The target was the SKP1 component POZ domain-containing protein from Blastocystis hominis.

Target sequence: MQPQEGVETIKIISSDNKEFVVEKKIAFMSELIKHLYDVSPETSREIVVPDVSGDILGRVILFCSHHCDNPMPEIEKPLKSNKMEENVDKWDADFIDLEDSVLYQIVTASNYLMIQSLLDLAYP

Starting nanobody, numbered sequentially along the chain: DVQLVESGGGLVQPGGSLRLSCAASESISRLAPMAWYRQGPGEQRELVAVIQSGGYANYADSVKGRFTISRDNAKNMVYLLMSNLRPEDTAVYYCNRLDRGPWGQGTQVTVSS

Computed backbone of the complex, before any changes:
């Protein structure tokens, strides 16, 4: 008889002190978070991300939650079309259908957090 | 690719101190996290310390309180100040962008009792 496993979570704190309690598997889409956790699991229950606002962090977490169990397909380059919904799944295309200033912040955050699939999507 | 060159290793007595340096070929001020790793003889490479772009640092429990990671973005340098060294700290030390890109040759630290 196997005991029922509890869900491990990590608290991620944005630059403007917004707190996000995230399942470990979702948080581990970020190689930065994974590496910080590997260094000291006990002290990495709360991880400060000082260069990412709560609005952007929330969007990044949404992406990670969507893809943690369903990895995003590799994006072929060069892109086949200037219409992103013809290059990637509709969910991914809608996710990056954002004003340039917001999209730039997602590119910066995905590079900082080391989330390669999001970086590939946002900066093709 | 970023080239990383480690230096500052050497032979020290237990209780001694060393400062390791890592010179990067590209600007590290682009918010890239940087890390120090070490690999002892016959051991797996282990993460020792991480420093985020804003200066926040995390340490492995085995070195906490004895090692300090820092960065100088103007000079494209990452440092590891090691104090109160122990024989078990003997290893080749590497810096890296959290296992991103190629590894340098590393710098040997030997703590000889």

All the structures and effects below came from computer models, and none was checked in the lab.

The first step, Leu98Arg in the binder's CDR3, decreased predicted affinity. The leucine had rested against target Leu32, His35 and Met114, with its backbone hydrogen-bonded to His35. The arginine variant could not be docked reliably, but a charged group would plausibly be a poor match for this largely nonpolar patch.

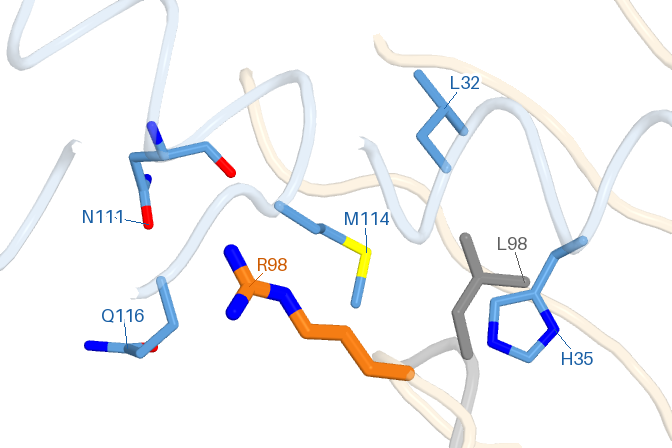
Leu98Arg overlaid on the earlier pose near target Leu32, His35 and Met114, with the old side chain gray, the new one orange and target residues blue. Only one of the repeated predictions is pictured each time, with dashes for its possible hydrogen bonds; the discussion ignores those that don't recur across predictions.

Leu98His was also predicted to be harmful. It put a polar ring where leucine had met target Leu32 and Met114, which may have cost hydrophobic contact, though the binding mode was uncertain.

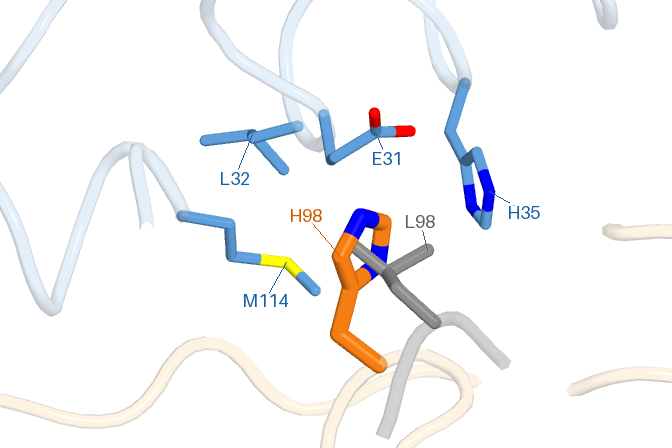
Leu98His with target Glu31, Leu32, His35 and Met114.

Next came Ser53Val, Tyr56Leu and Asn58Leu in CDR2 with Asp99Tyr in CDR3, a set the calculation disfavored. Binder Ser53 had hydrogen-bonded to target Asp51, which a valine side chain cannot do. Tyr56 had grazed target Pro50, Asn58 had lain against target Leu36, and Asp99 had no lasting contact. With no dependable model of the complex, no single mutation could be blamed.

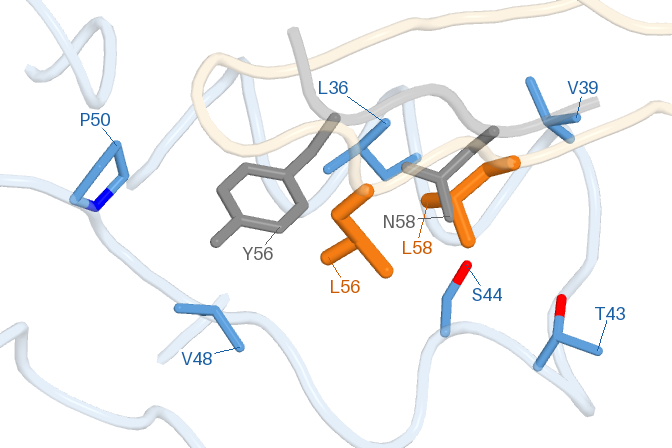
Asn58Leu and Tyr56Leu with target Leu36, Thr43, Val48 and Pro50.

Leu98Phe was predicted to be deleterious, and its placement was again unresolved. Phenylalanine is nonpolar too, so the patch around target Leu32, His35 and Met114 probably cared about leucine's size and shape as well as its greasiness.

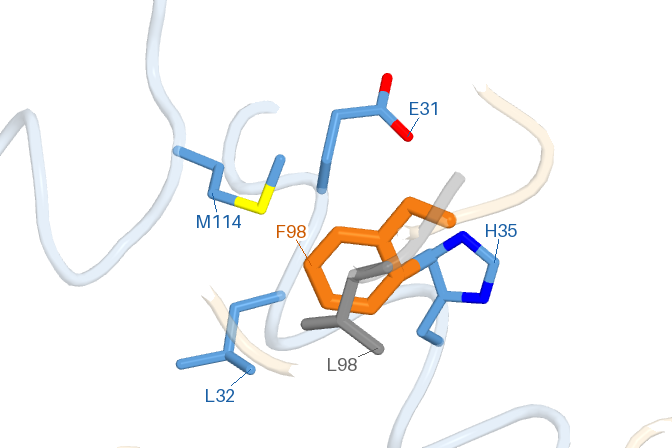
Leu98Phe with target Leu32, His35 and Met114.

With Pro33Thr in CDR1, predicted affinity increased sharply, giving a new running best. Both side chains touched target Leu32, and the differences appeared elsewhere. Binder Leu31 reached target Asp51, Gln52 shifted its packing from target Tyr112 to Leu36, and Asn58 gained a hydrogen bond to target Thr43. The bonds from binder Asp61 to target Ser40 and from the Leu98 backbone to target His35 disappeared. Removing the rigid proline may have let the binder settle differently.

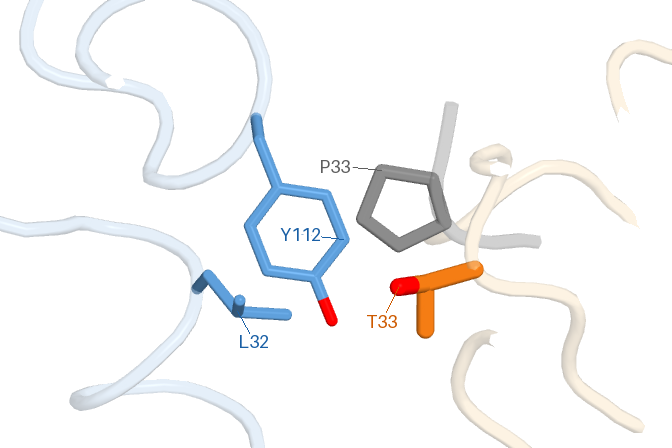
Pro33Thr with target Leu32 and Tyr112.

On that background, Ser53Tyr, Tyr56Asn, Tyr59Gln and Leu98Ile were strongly disfavored, and no clear binding mode emerged. Binder Ser53 and Tyr59 had been only marginally involved, but Tyr56 had covered target Val48 and Pro50, and Leu98 had filled its usual patch. Losing that ring or moving the leucine's branch point could each have hurt.

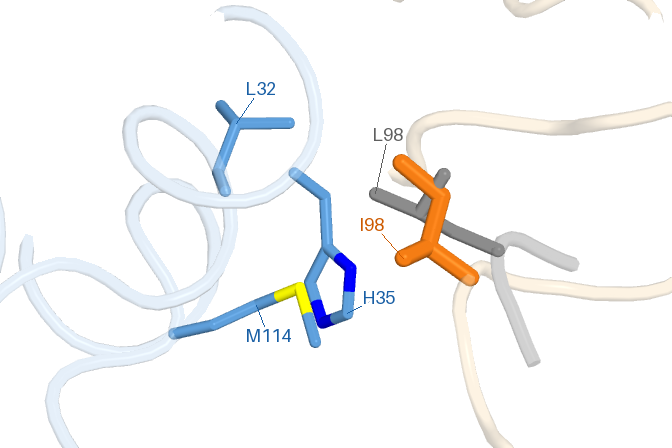
Leu98Ile with target Leu32, His35 and Met114.

Gly54Pro with Asn58Gln lowered predicted affinity. The proline met target Pro50, where glycine had made no lasting contact. Binder Gln58 stayed against target Leu36 but lacked the asparagine's hydrogen bond to Thr43, a loss that perhaps outweighed the new contact in this setting.

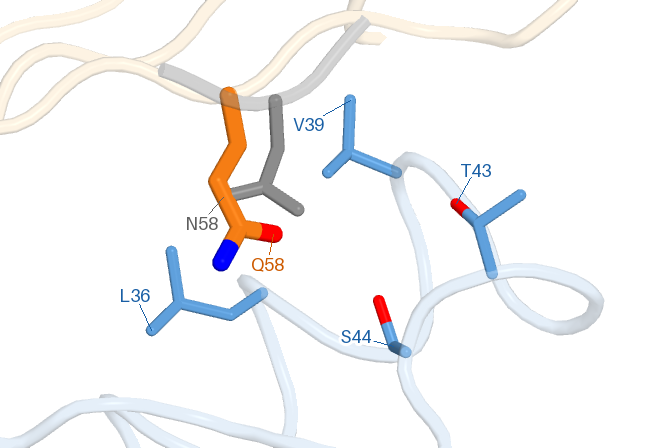
Asn58Gln with target Leu36, Val39, Thr43 and Ser44.

The CDR2 combination Val50Ile, Gln52Arg, Gly55Asp and Asn58Gln was predicted to be beneficial and became the running best. Binder Val50 had touched only target Leu36, whereas the larger isoleucine also reached His35 and Val39. Arg52 kept the glutamine's contact with target Leu36 and its hydrogen bonds to Tyr112 and the Val48 backbone, while extending to target Leu32.

Binder Gln58 bonded to target Ser44 in place of Thr43, Asp55 made no stable contact, and Leu31 left target Asp51. Fuller coverage of the target's helical surface was a likely benefit, though no mutation was isolated.

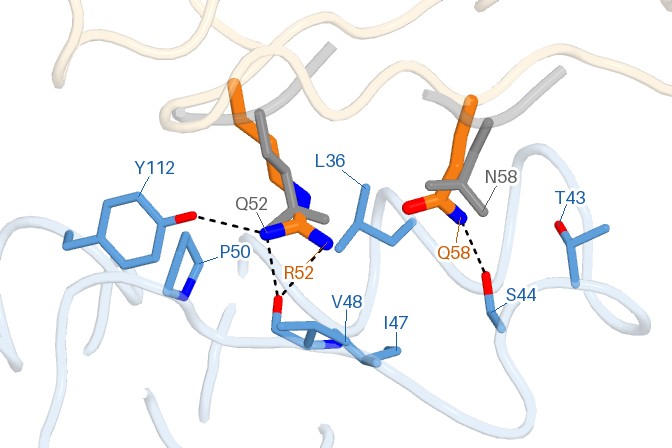
Gln52Arg and Asn58Gln with target Leu36, Ser44, Val48 and Tyr112.

Predicted affinity fell steeply with Arg52Phe, Gln58Lys and Arg100Tyr. The new contacts could not be established, but phenylalanine has no side-chain donor to replace the arginine's bonds to target Val48 and Tyr112. The set also disturbed the binder residues that had engaged target Ser44 and Met114.

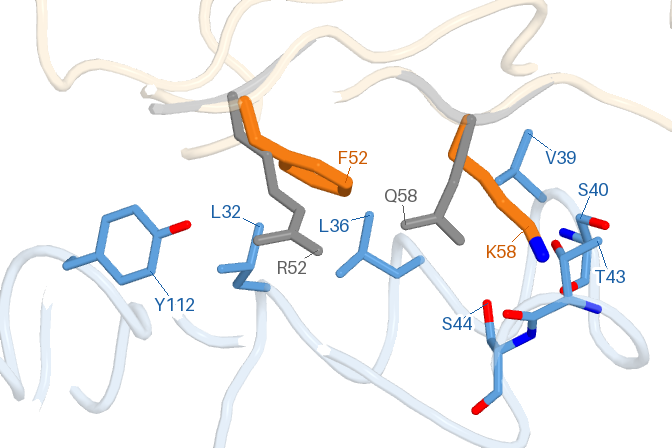
Arg52Phe and Gln58Lys overlaid on the earlier pose near target Leu32, Leu36, Ser44 and Tyr112.

Ser53Phe alone was predicted to be very harmful. Serine had touched target Tyr112, and the ring spread across Pro50 and Asp51 as well. The contacts did not explain the drop, a reminder that touching more of the target is no guarantee of a better design.

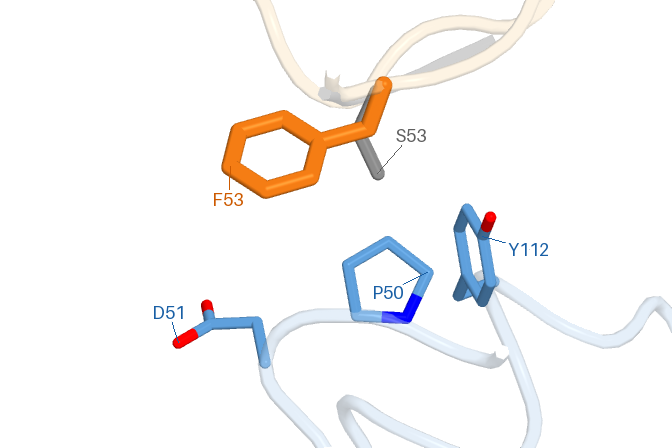
Ser53Phe with target Pro50, Asp51 and Tyr112.

The calculation favored Leu31Asn, Gly54Pro and Ala57Thr, and all were carried forward. Binder Asn31 gave up the leucine's faint contact with target Asp51 and Tyr112, and position 57 stayed out of the interface. Pro54 again met target Pro50, while the binder's Ser53 backbone gained a hydrogen bond to target Tyr112. Proline may have steadied the loop here, although it had belonged to a disfavored pair earlier.

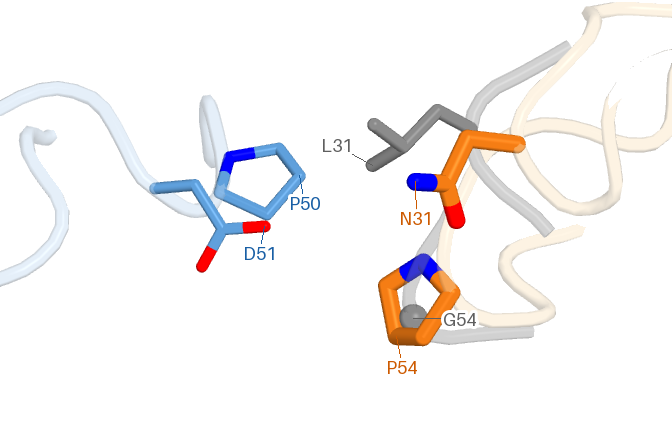
Leu31Asn and Gly54Pro with target Pro50 and Asp51.

Ala32Leu with Ser53Phe increased predicted affinity and gave the next running best. Neither side chain at binder position 32 held a contact with the target. Phe53 lay across target Pro50, Asp51 and Tyr112 and kept the backbone bond to Tyr112, while binder Gln58 added a bond to the target's Leu36 backbone. Since Ser53Phe had fared badly before, its effect seemed to depend on context, perhaps the neighboring Pro54 or the accompanying leucine.

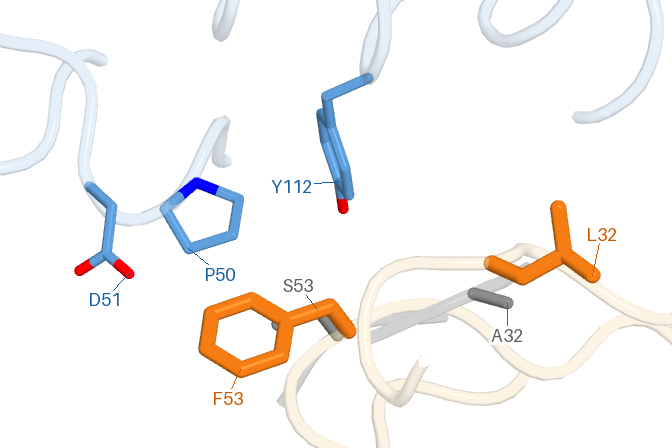
Ser53Phe and Ala32Leu with target Pro50, Asp51 and Tyr112.

Thr33Asn, Phe53Asn and Tyr59Phe together were predicted to be deleterious. Binder Asn33 sat closer against target Leu32 and bonded to the Tyr112 backbone, but Asn53 lost the ring's contact with target Asp51. Position 59 still only skimmed target Val39 and Ser40. Binder Gln58 lost its bonds to target Ser44 and the Leu36 backbone, and Leu98 came away from target Leu32, so the local gain apparently did not cover the wider losses.

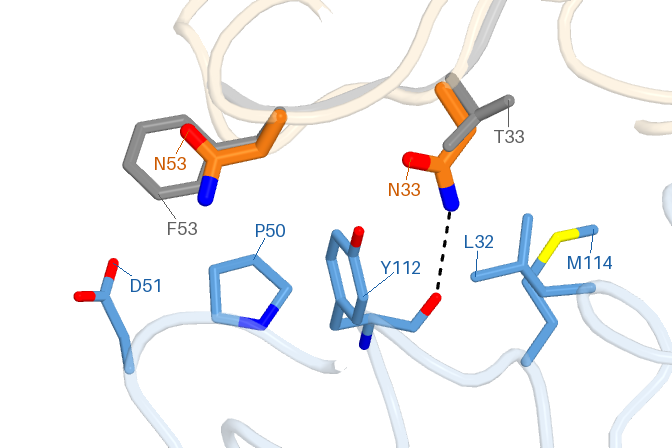
Phe53Asn and Thr33Asn with target Leu32, Pro50, Asp51 and Tyr112.

Arg52Val caused a large decrease in predicted affinity. Valine touched target Leu32 and Tyr112, but lost Leu36 and could not form the hydrogen bonds to Tyr112 and the Val48 backbone. Binder Pro54 and Tyr56 also left target Pro50 and Val48, respectively, as Tyr56 moved onto Leu36. Binder Gln58 picked up target Val39 and Ser40 but lost its bond to the Leu36 backbone. This single mutation suggested that arginine anchored much of CDR2.

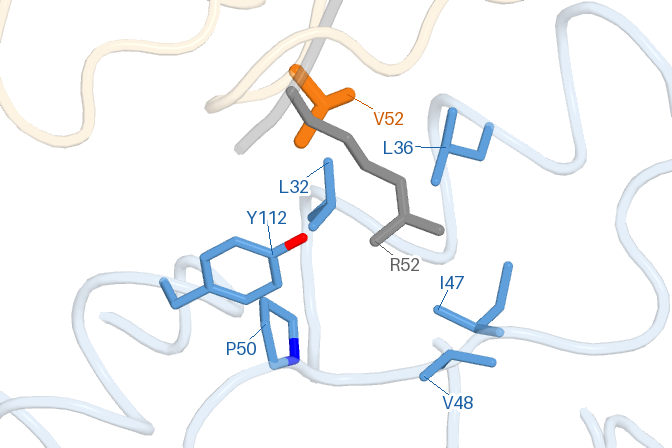
Arg52Val with target Leu32, Leu36, Val48 and Tyr112.

The calculation heavily disfavored Ile50Leu, Arg52Asn, Gln58Glu and Leu98Arg, and could not settle on a complex. Asparagine probably lacked the arginine's reach, and glutamate could not donate the glutamine's bond to the target's Leu36 backbone. The set also reshaped the contact with target His35, Leu36 and Val39 and repeated the unfavorable change at binder position 98.

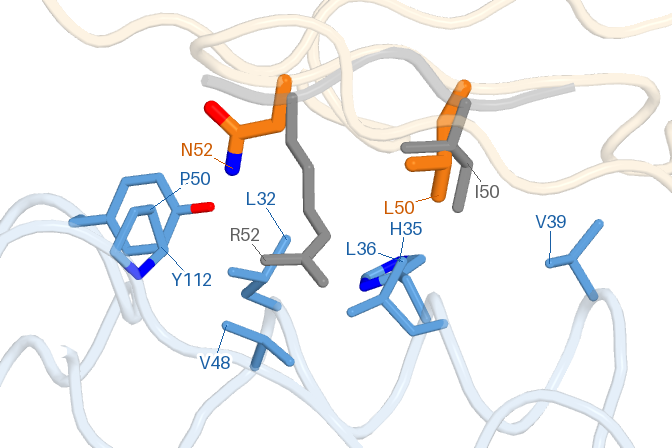
Arg52Asn and Ile50Leu overlaid on the earlier pose near target His35, Leu36, Val48 and Tyr112.

Ile50Leu, Phe53Trp and Tyr56Asn were predicted to be highly deleterious, with the docking left in doubt. Leucine might have fitted the target helix differently from isoleucine, and tryptophan might have crowded target Pro50 and Tyr112. Asparagine offered little to replace the tyrosine ring over target Val48 and Pro50.

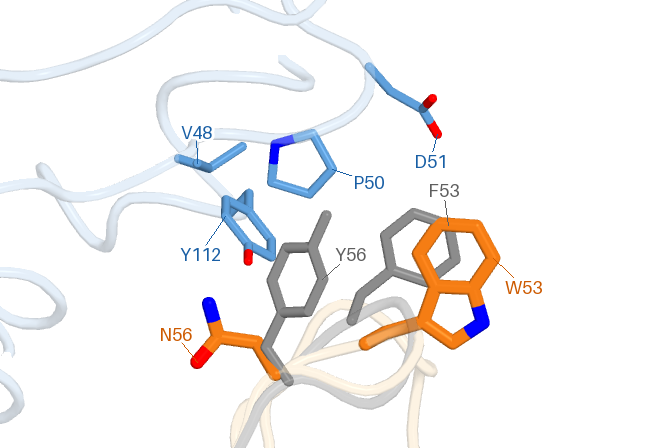
Phe53Trp and Tyr56Asn overlaid on the earlier pose near target Val48, Pro50, Asp51 and Tyr112.

With Arg52Tyr, Phe53Lys and Gln58Thr, predicted affinity dropped substantially. Binder Tyr52 preserved the arginine's contacts except for the bond to target Tyr112. Lys53 formed a salt bridge with target Asp51 but gave up Pro50. The shorter Thr58 touched only target Val39, losing the glutamine's bonds to Leu36, Thr43 and Ser44. The new charge pair evidently could not compensate.

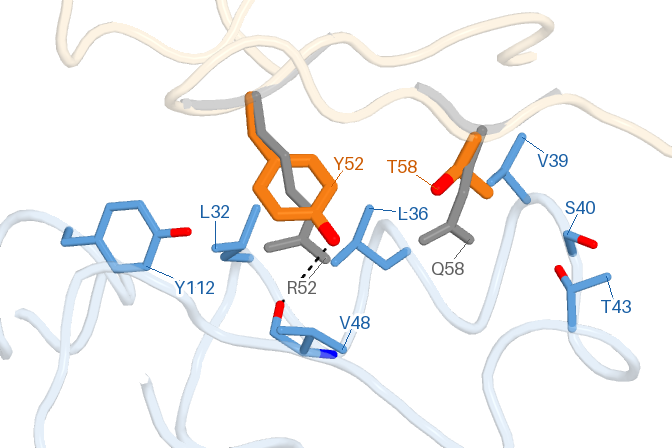
Arg52Tyr and Gln58Thr with target Leu36, Val39, Thr43, Val48 and Tyr112.

Arg52Gly, Pro54Val, Tyr56Gln and Arg97Phe were predicted to do serious harm, and no trustworthy complex was obtained. Binder Arg97 had merely brushed target Met114. Likelier causes were the removal of the Arg52 side chain and of the two binder rings that had covered target Pro50.

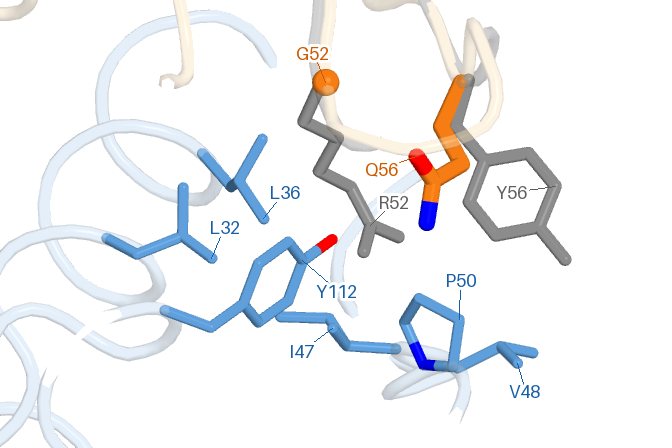
Arg52Gly and Tyr56Gln overlaid on the earlier pose near target Leu36, Val48, Pro50 and Tyr112.

Thr33Pro, Arg52Gln and Phe53Ser, each a return to the starting residue, were strongly disfavored. Binder Gln52 kept the hydrogen bonds to target Val48 and Tyr112 but traded target Leu32 for Pro50, and Ser53 lost nearly all the phenylalanine's contacts. Binder Pro33 met target Leu32 and Tyr112, and Asn31 reached target Asp51. However, binder Pro54 left target Pro50, Leu98 left target Leu32, and Gln58 lost its bond to the target's Leu36 backbone, suggesting a poorer overall fit.

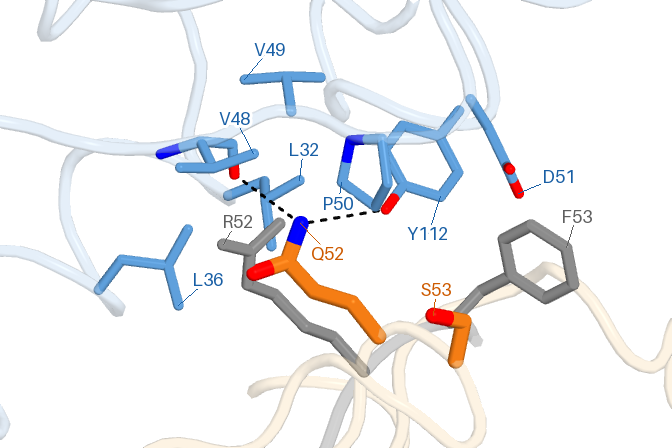
Arg52Gln and Phe53Ser with target Leu32, Val48, Pro50, Asp51 and Tyr112.

The best design overall was therefore the one reached with Ala32Leu and Ser53Phe. It also carried Leu31Asn, Pro33Thr, Val50Ile, Gln52Arg, Gly54Pro, Gly55Asp, Ala57Thr and Asn58Gln. Its interface was modelled with confidence, and its predicted affinity was far above the starting nanobody's.

Final sequence: DVQLVESGGGLVQPGGSLRLSCAASESISRNLTMAWYRQGPGEQRELVAIIRFPDYTQYADSVKGRFTISRDNAKNMVYLLMSNLRPEDTAVYYCNRLDRGPWGQGTQVTVSS

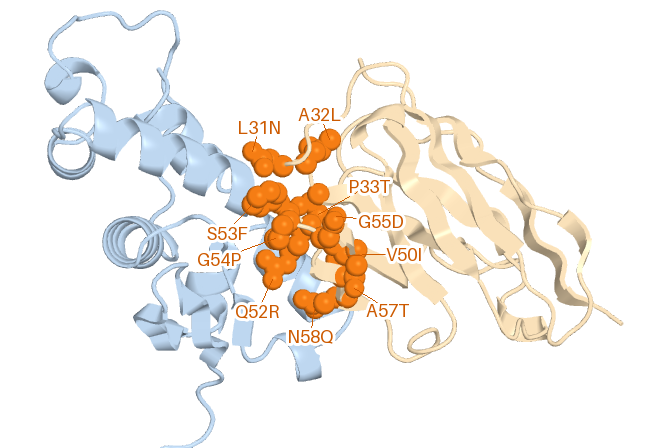
The final complex, with the target pale blue, the binder pale orange and the side chains that differ from the start as orange spheres.

Taken together, the predictions favored aliphatic side chains against the target's helical patch. Binder Leu47 and Ile50 covered target His35 and Val39, with Ile50 also on Leu36. Binder Leu98 fitted target Leu32, His35 and Met114, with Arg100 alongside on Met114. They also favored long hydrogen-bonding side chains in CDR2: Arg52 to span target Leu32 and Leu36 and bond to Val48 and Tyr112, and Gln58 to engage target Leu36, Thr43 and Ser44.

Rings at binder positions 53, 54 and 56 suited the surface around target Pro50, and threonine was much preferred to proline at binder position 33. The calculation disfavored charged or aromatic replacements for Leu98, and every design that replaced Arg52 or Tyr56, although most of those carried other mutations too. Phe53, Pro54 and Gln58 were favored only in certain combinations, so the predictions supported keeping them with their neighbors.